# Designing a minibinder for a Gfo/Idh/MocA family oxidoreductase

A tyrosine at the very beginning of the target chain offers its aromatic ring to a site made of strands, helices and the loops between them. The target is a Gfo/Idh/MocA family oxidoreductase from Bacillota, possibly just one domain of it, and the binder has 65 residues.

Target sequence: MYKVGLIGCGNIFPMHAASVGLTPEAELAAVCDVKEERASQAGGRYQVPFYTDYKQMIEKEKLDAVHILTPHYLHPQMAIYAASKGVHVLTENR

Starting binder: MSKRKVDLTLIPPKPDGSVTTKEIESIKSVPALIDAFEKAKTPSEKALVLAQIVKRYIEEQEAAQ

Computed backbone of the complex, before any changes:
């Protein structure tokens, strides 16, 4: 099973979650947002663990990939961290 | 003026020149990409196909509106 974590539970998050959900051998494994209300709501909707710290999500979940859906200035440090843990990174420029 | 363009970047955790993107990027159908995801054998190939699934899915949803 190919495991995906989503970082950023804002406007484009549902499209990424739906894309993973329609892919039979992929699964949404965890969600993350610095705003606990957003993370908790997304985690409850998809019945997965939620996090407010992306490093904890990556360390605790066995992920194959993360999708970085947060504001642009945070992407380089998140991508570097995820890559150091052997995780593929998908970013969207918005 | 211009329509929204889905701009996605895939960053593998290791430099890996063995995965070709051209064949996968030419697939326009989400069902065909799902089939390709099932057949992909490496995490890097799966990552690339899933990125295209995301891109095509968003494009299809926005075109349907």
């Amino acid at each position: 099973m190919y495991k995906v974590g989503l970082i950023g539970c804002g406007n484009i998050f549902p499209m990424h979650a739906a894309s993973v959900g329609l892919t039979p051998e992929a699964e949404l494994a965890a969600v993350c947002d610095v705003k606990e209300e957003r993370a908790s709501q997304a985690g409850g909707r998809y019945q997965v663990p939620f996090y407010t710290d992306y490093k904890q999500m990556i360390e605790k979940e066995k992920l194959d990939a993360v999708h970085i859906l947060t504001p642009h200035y945070l992407h380089p440090q998140m991508a570097i961290y995820a890559a150091s843990k052997g995780v593929h990174v998908l970013t969207e420029n918005r | 003026m211009s329509k929204r363009k889905v701009d996605l970047t895939l960053i593998p955790p290791k430099p890996d020149g063995s995965v070709t993107t051209k064949e996968i990027e030419s697939i326009k159908s989400v069902p065909a990409l799902i089939d390709a995801f099932e057949k992909a054998k490496t995490p890097s190939e799966k990552a690339l196909v899933l990125a295209q699934i995301v891109k095509r899915y968003i494009e299809e949803q926005e075109a349907a509106q």

The binder's strand pairs with the target's backbone from V89 to N93. Its first helix lies against target L22 to A26, and its second runs past target Y2, H88 and L90 and along the helix that carries M15. Every structure and outcome here comes from computation, and none has been measured in a laboratory. Each trial alters the running best, initially the starting binder, and is compared with it. Substitutions always refer to the binder.

1. What do P13Q in the strand and I53T in the second helix do? The variant is predicted to bind more weakly. Binder P13 rests against target A83, G86, V87 and H88; glutamine gives up A83 and hydrogen-bonds to the V87 backbone. Position 53 only grazes target S19 and T23 either way. Proline's compact ring may suit this corner better than a flexible polar chain.

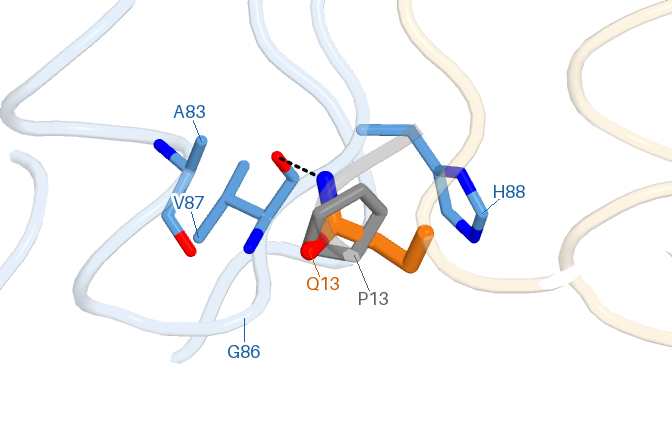
P13Q beside target A83, G86, V87 and H88, with the old side chain gray, the new one orange and target residues blue. Each close-up shows one of several predicted models, with close polar atoms joined by dashes; the text follows the consensus of the predictions, so the two can differ.

2. How does the second helix take L50N and Q61N? The result is a large predicted loss. Binder L50 previously met target Y2, and binder Q61 met target M15, but the variant cannot be placed reliably. Putting a polar amide where leucine covered an aromatic ring is a plausible cause, though Q61N may contribute.

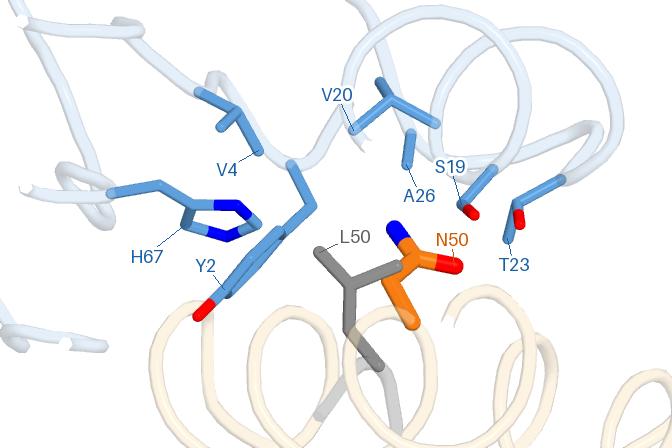
L50N, with the variant laid onto the earlier pose, among target Y2, V4, S19, V20, T23, A26 and H67.

3. What happens when I11T in the strand joins A51I and I53M in the second helix? Binding is predicted to be much weaker. Binder I11 had both a backbone hydrogen bond and packing with target V89, and threonine holds neither. Binder I51 still meets target L90 and M53 reaches target L22, but strand residues L8 and P13 lose target L90 and A83, respectively. The strand appears to loosen.

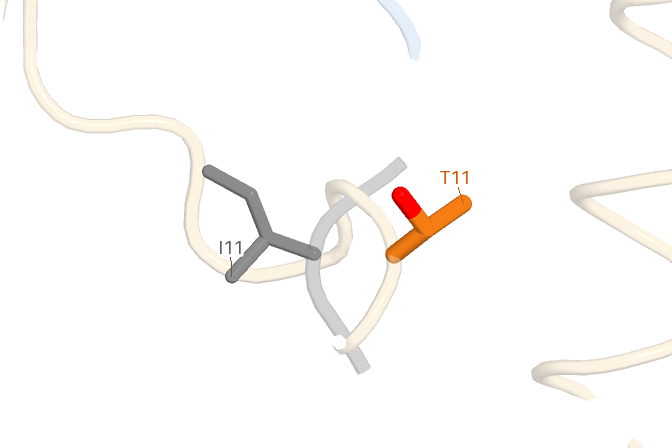
I11T, with the old binder laid onto the new pose and no target residue near enough to draw.

4. Where do L10M, F37L and A51G lead? They are predicted to impair binding severely, and no dependable bound structure emerges. In the first helix, binder F37 had covered target Y2, T23, E25 and A26. Binder A51 lay against target L90, while L10 only skimmed the target strand. Losing the broad ring could matter, as could placing flexible glycine in a helix.

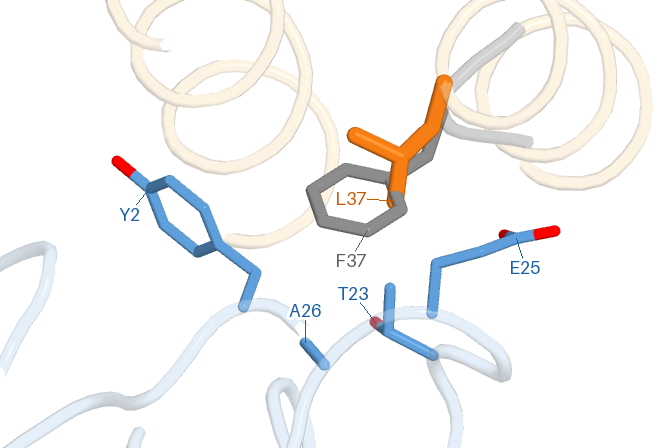
F37L with target Y2, T23, E25 and A26.

5. Do R56Q and E60L in the second helix change anything? The variant is predicted to bind more tightly. Neither position touches the target consistently before or after, so contacts do not explain the gain. Both substitutions are carried forward in the new running best.

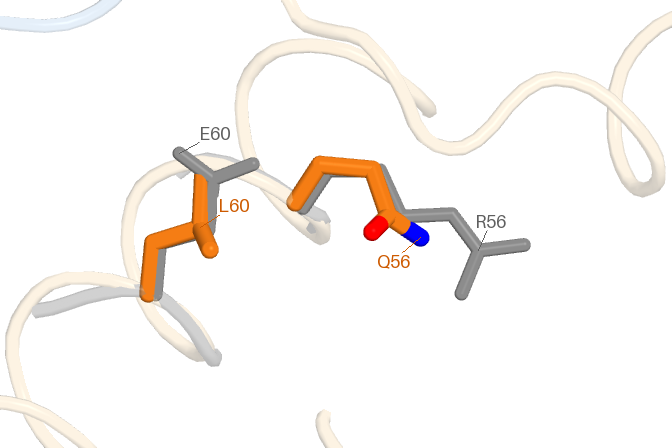
R56Q and E60L, with no target residue close enough to show.

6. How does the strand respond to L8E and I11F? The pair is predicted to be harmful. Binder position 8 loses target L90 and E92, position 11 loses target V89, and the backbone bonds to target T91 and N93 disappear. New contacts elsewhere include a salt bridge from binder E62 to target R94. A charge and a bulky ring in place of aliphatic side chains seem to disrupt strand pairing.

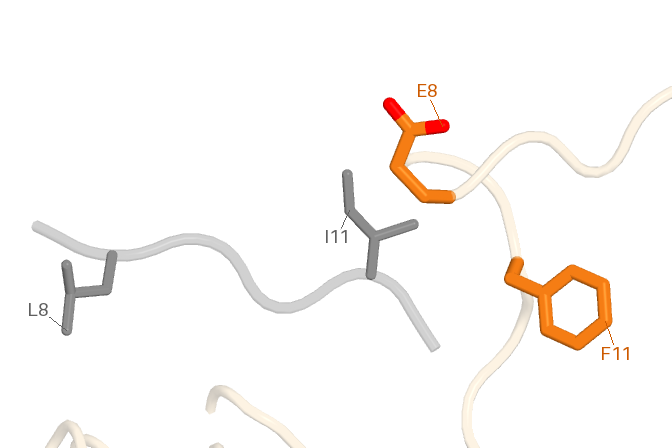
I11F and L8E, with the old binder laid onto the new pose and no target residue within drawing range.

7. What follows from D7E, just before the strand, and K46A in the second helix? This is expected to be a much weaker binder. Binder E7 keeps only the backbone bond to target N93, dropping aspartate's other contacts there. Binder A46 still touches target Y2 but cannot form lysine's salt bridge with target E25. Either loss could be responsible.

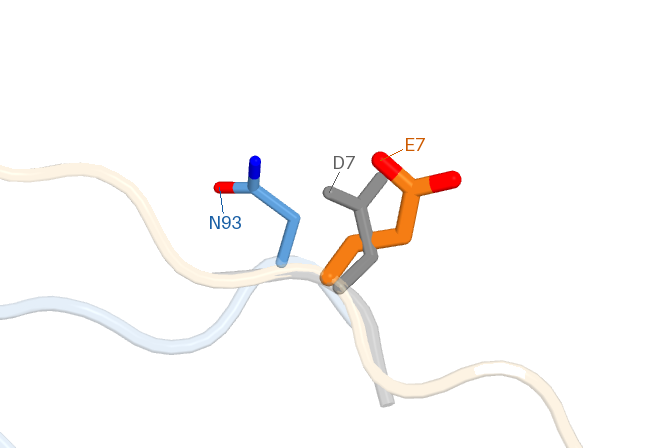
D7E next to target N93.

8. What is the effect of P13T with Y57I? The predicted loss is large. Threonine at binder position 13 misses target A83, as glutamine did. In the second helix, Y57 had spanned target M15, A18 and L22, whereas isoleucine reaches only L22. An aromatic ring probably covers these turns of the target helix better than a short branched chain.

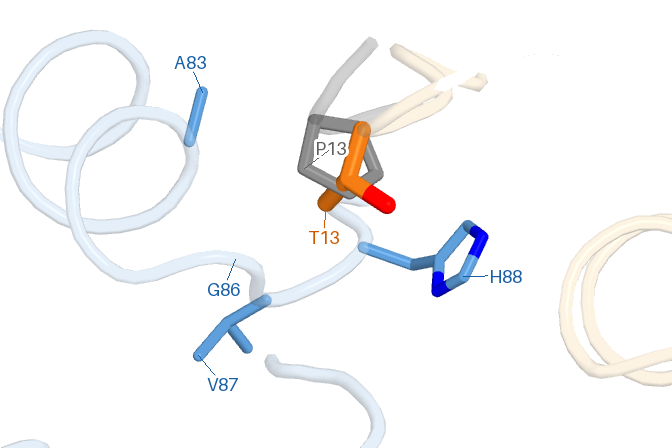
P13T with target A83, G86, V87 and H88.

9. How do S44Y and I58W, toward opposite ends of the second helix, fare? They are predicted to be very harmful. Binder Y44 leans on target H88 in place of serine's hydrogen bond, and binder W58 keeps isoleucine's partners, target I12 and M15. The missing bond or the added bulk may be the cost.

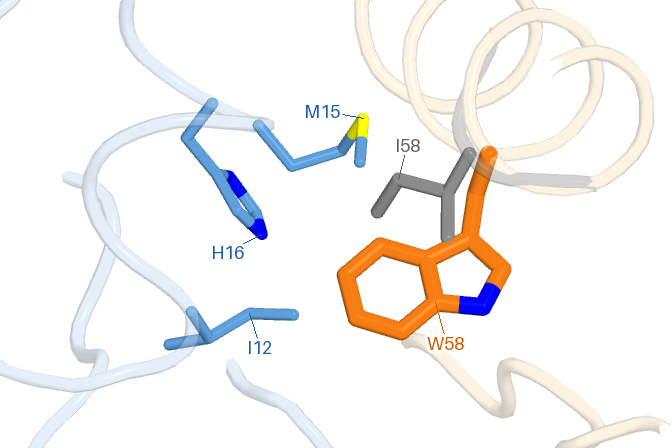
I58W beside target I12, M15 and H16.

10. What comes of combining D7K, T9N and Y57F? The variant is expected to be a weaker binder. Binder K7 retains just the backbone bond to target N93. Binder N9 keeps the hydrogen bonds to target T91 and N93, and F57 covers the same residues as tyrosine. The visible change is at position 7, but it is too little to settle the cause.

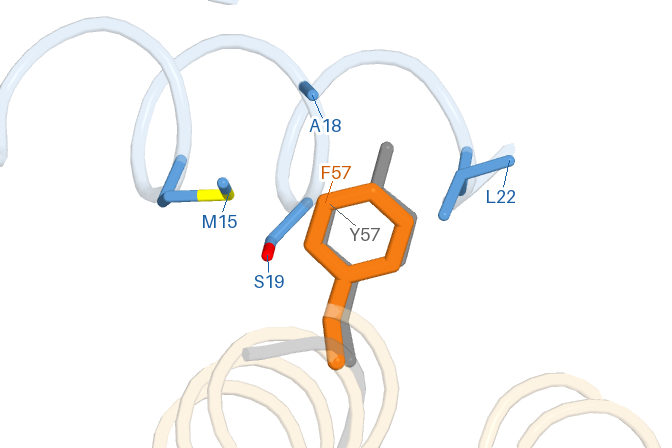
Y57F against target M15, A18, S19 and L22.

11. What about T9I and I11V in the strand, together with S44L? The design is predicted to bind far more weakly. Backbone pairing with target T91 and V89 survives. However, binder I9 and L44 replace hydrogen bonds to target N93 and H88 with simple packing, and binder I34 leaves target L22. Nonpolar contact may be a poor exchange at these polar residues.

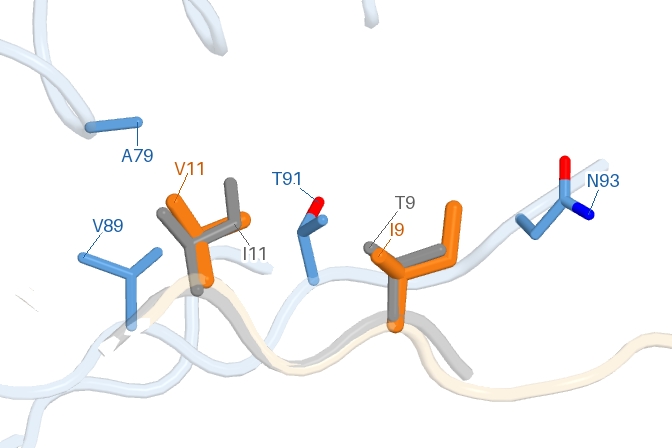
T9I and I11V with target A79, V89, T91 and N93.

12. How does the design fare with V6I, L8A and V54A? A large loss is predicted, and the binder's position becomes uncertain. Binder V6 had only brushed target E92, but L8 lay on target L90 and E92, and V54 in the second helix met target H16 and S19. Trimming both to alanine probably removes support from strand and helix together.

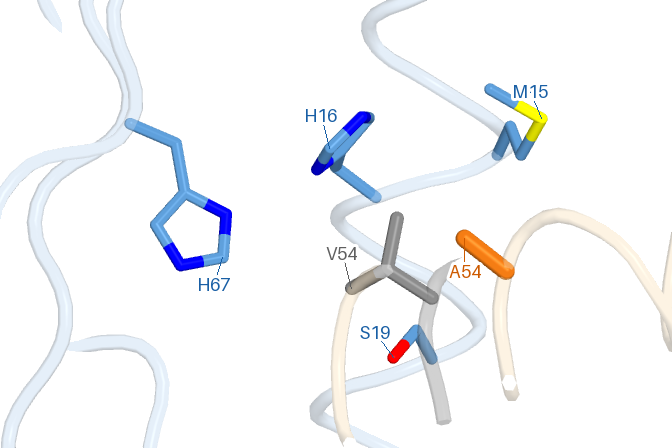
V54A among target M15, H16, S19 and H67.

13. What do P12L in the strand, V30I in the first helix and Y57F do together? They are predicted to improve binding. Binder L12 settles against target H88, which proline scarcely reached, while I30 remains at the fringe of target L22. Binder F57 keeps target M15, A18 and L22, suggesting that the hydroxyl is dispensable. Elsewhere, binder L50 gains target V20 and T23, and I53 gains T23, although binder R4 loses its salt bridge to target E92. Broader nonpolar packing may explain the gain, but no substitution can be credited alone. All three enter the running best.

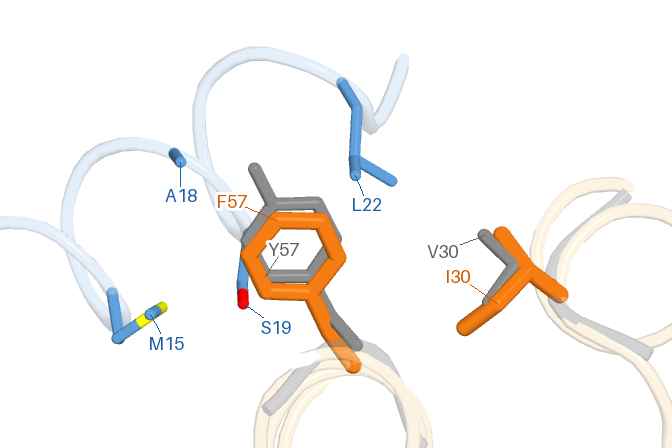
Y57F and V30I with target M15, A18, S19 and L22.

14. What results from D7L, L8M and A47V? The set is predicted to impair binding greatly. Binder positions 7 and 8 keep their partners, and V47 in the second helix touches target Y2 as well as H88. Binder V54, however, loses target L90. Branched valine might nudge the helix out of place, though the contacts hardly explain so large a drop.

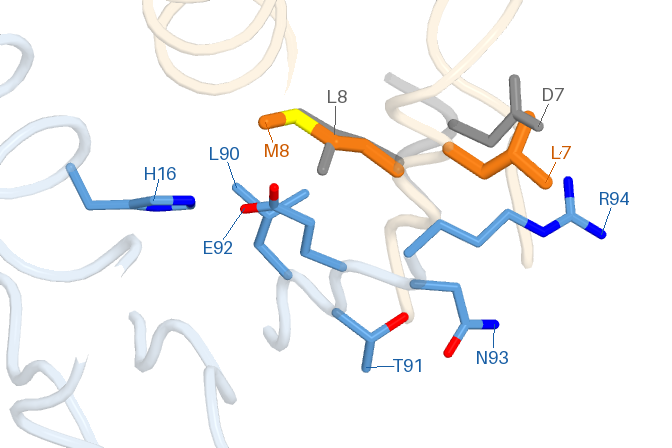
L8M and D7L near target H16, L90, T91, E92, N93 and R94.

15. How do L8V and T9N affect the design? They are predicted to be harmless, with binding about level. Binder V8 holds target L90 but not E92, and N9 keeps the backbone bond to target T91 without the bond to N93. Some second-helix contacts shift too. Intact pairing and a nonpolar residue on L90 may be enough here. The running best stays as it is.

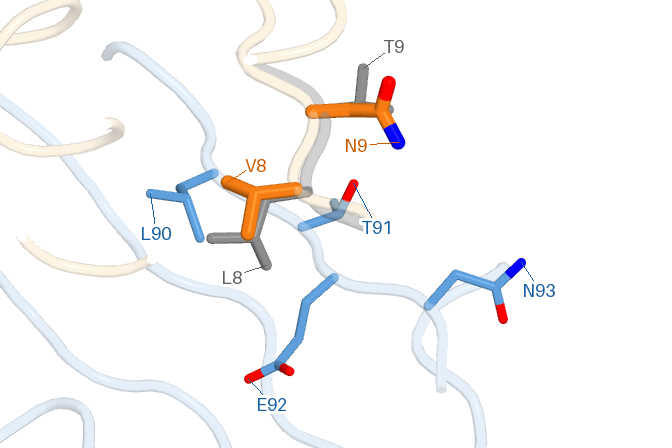
T9N and L8V along target L90, T91, E92 and N93.

16. What happens with P13Y and F57A? Much weaker binding is predicted. Binder Y13 touches target A83 but loses G86, V87 and H88. Binder A57 only grazes target M15 and S19, giving up the ring's packing along that helix. One side chain seems too large for its place and the other too small.

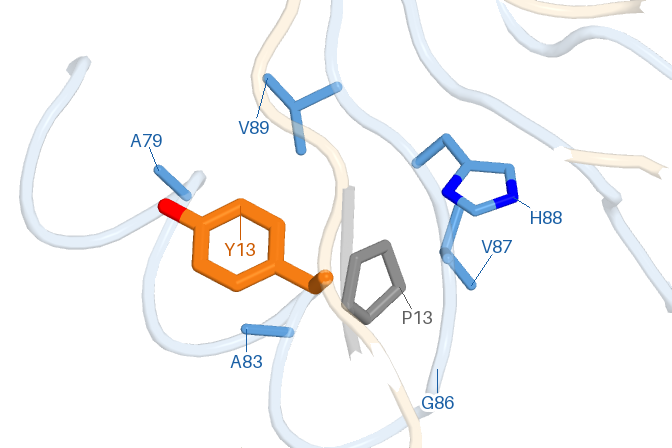
P13Y with target A79, A83, G86, V87, H88 and V89.

17. Where do P13F, I34A and S44T take the design? They bring a large predicted loss. Binder F13 retains only target G86, A34 nearly lets go of target L22 and P24, and T44 lacks the hydrogen bond to target H88. Threonine has a hydroxyl too, so serine's small size may also matter. With all three sites disturbed, the blame cannot be divided.

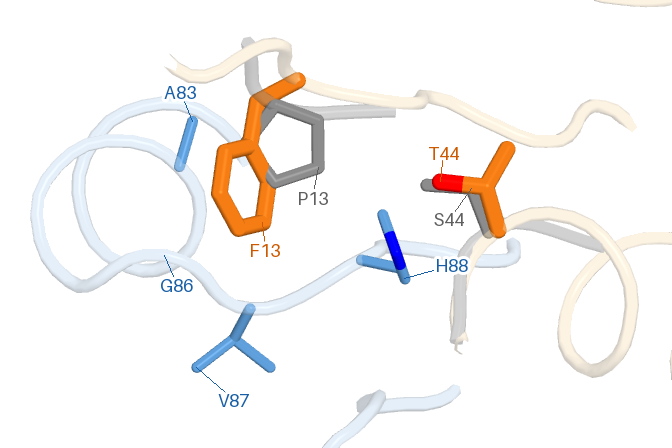
P13F and S44T beside target A83, G86, V87 and H88.

18. How do the helices take I30L, F37H and K46L? The variant is expected to be a far weaker binder. Binder H37 meets only target P24, abandoning phenylalanine's patch around target Y2. Binder L46 touches target Y2 and E25 without a salt bridge, L30 makes no lasting contact, and I34 loses target L22 and P24. The more polar ring and the missing charge are both plausible causes.

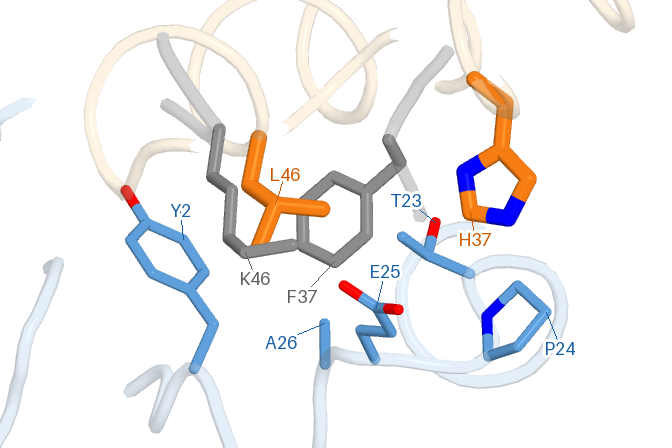
F37H and K46L with target Y2, T23, P24, E25 and A26.

19. What is the effect of D7K with K46R? Predicted binding is essentially unchanged. Binder K7 keeps the backbone bond and packing with target N93, and R46 preserves both the contact with target Y2 and the salt bridge to E25. This suggests that charge matters more at position 46 than at 7. Neither substitution is carried forward.

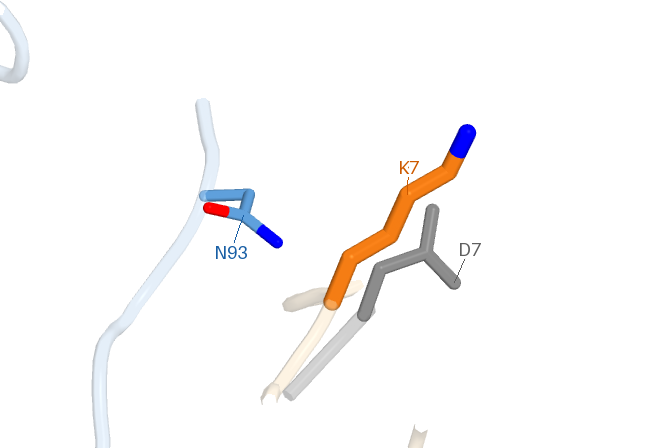
D7K beside target N93.

The overall best is the design from trial 13, which carries P12L, V30I, R56Q, Y57F and E60L. It is predicted to bind much more tightly than the starting binder, and its interface is modelled with confidence.

Final binder: MSKRKVDLTLILPKPDGSVTTKEIESIKSIPALIDAFEKAKTPSEKALVLAQIVKQFIELQEAAQ

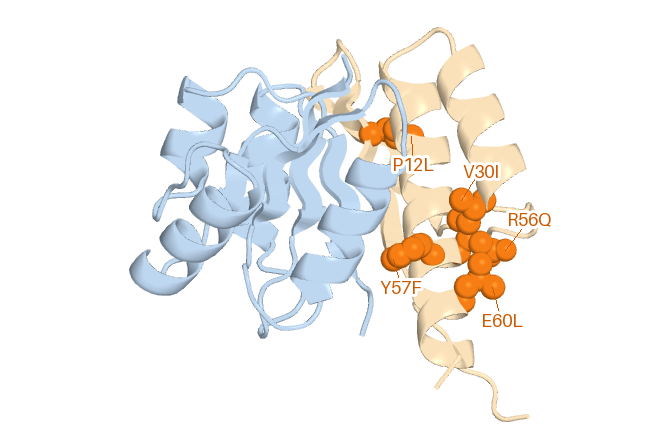
The whole final complex, with the target pale blue, the binder pale orange and side chains that differ from the start as orange spheres.

Against this target, the predictions favor a strand whose backbone pairs with target N93, T91 and V89 through binder positions 7, 9 and 11. The side chains at 7 and 9 have some freedom. The favored designs have leucine or valine at 8 against target L90, isoleucine at 11, and proline at 13 beside target A83 to H88. The best also places leucine at 12 against H88.

On the helices, the predictions favor nonpolar cover from binder I34, F37, L50, V54 and I58, with an aromatic ring at 57 across target M15, A18 and L22. They also favor serine at 44 to hydrogen-bond with target H88, and lysine or arginine at 46 to pair with target E25.

Because every trial combines substitutions, these preferences are inferences. The predicted losses argue against polar residues at binder positions 8, 11, 37 and 50, added bulk at 44, 47 and 58, shrinking the nonpolar anchors to alanine, replacing P13, and removing the positive charge at 46.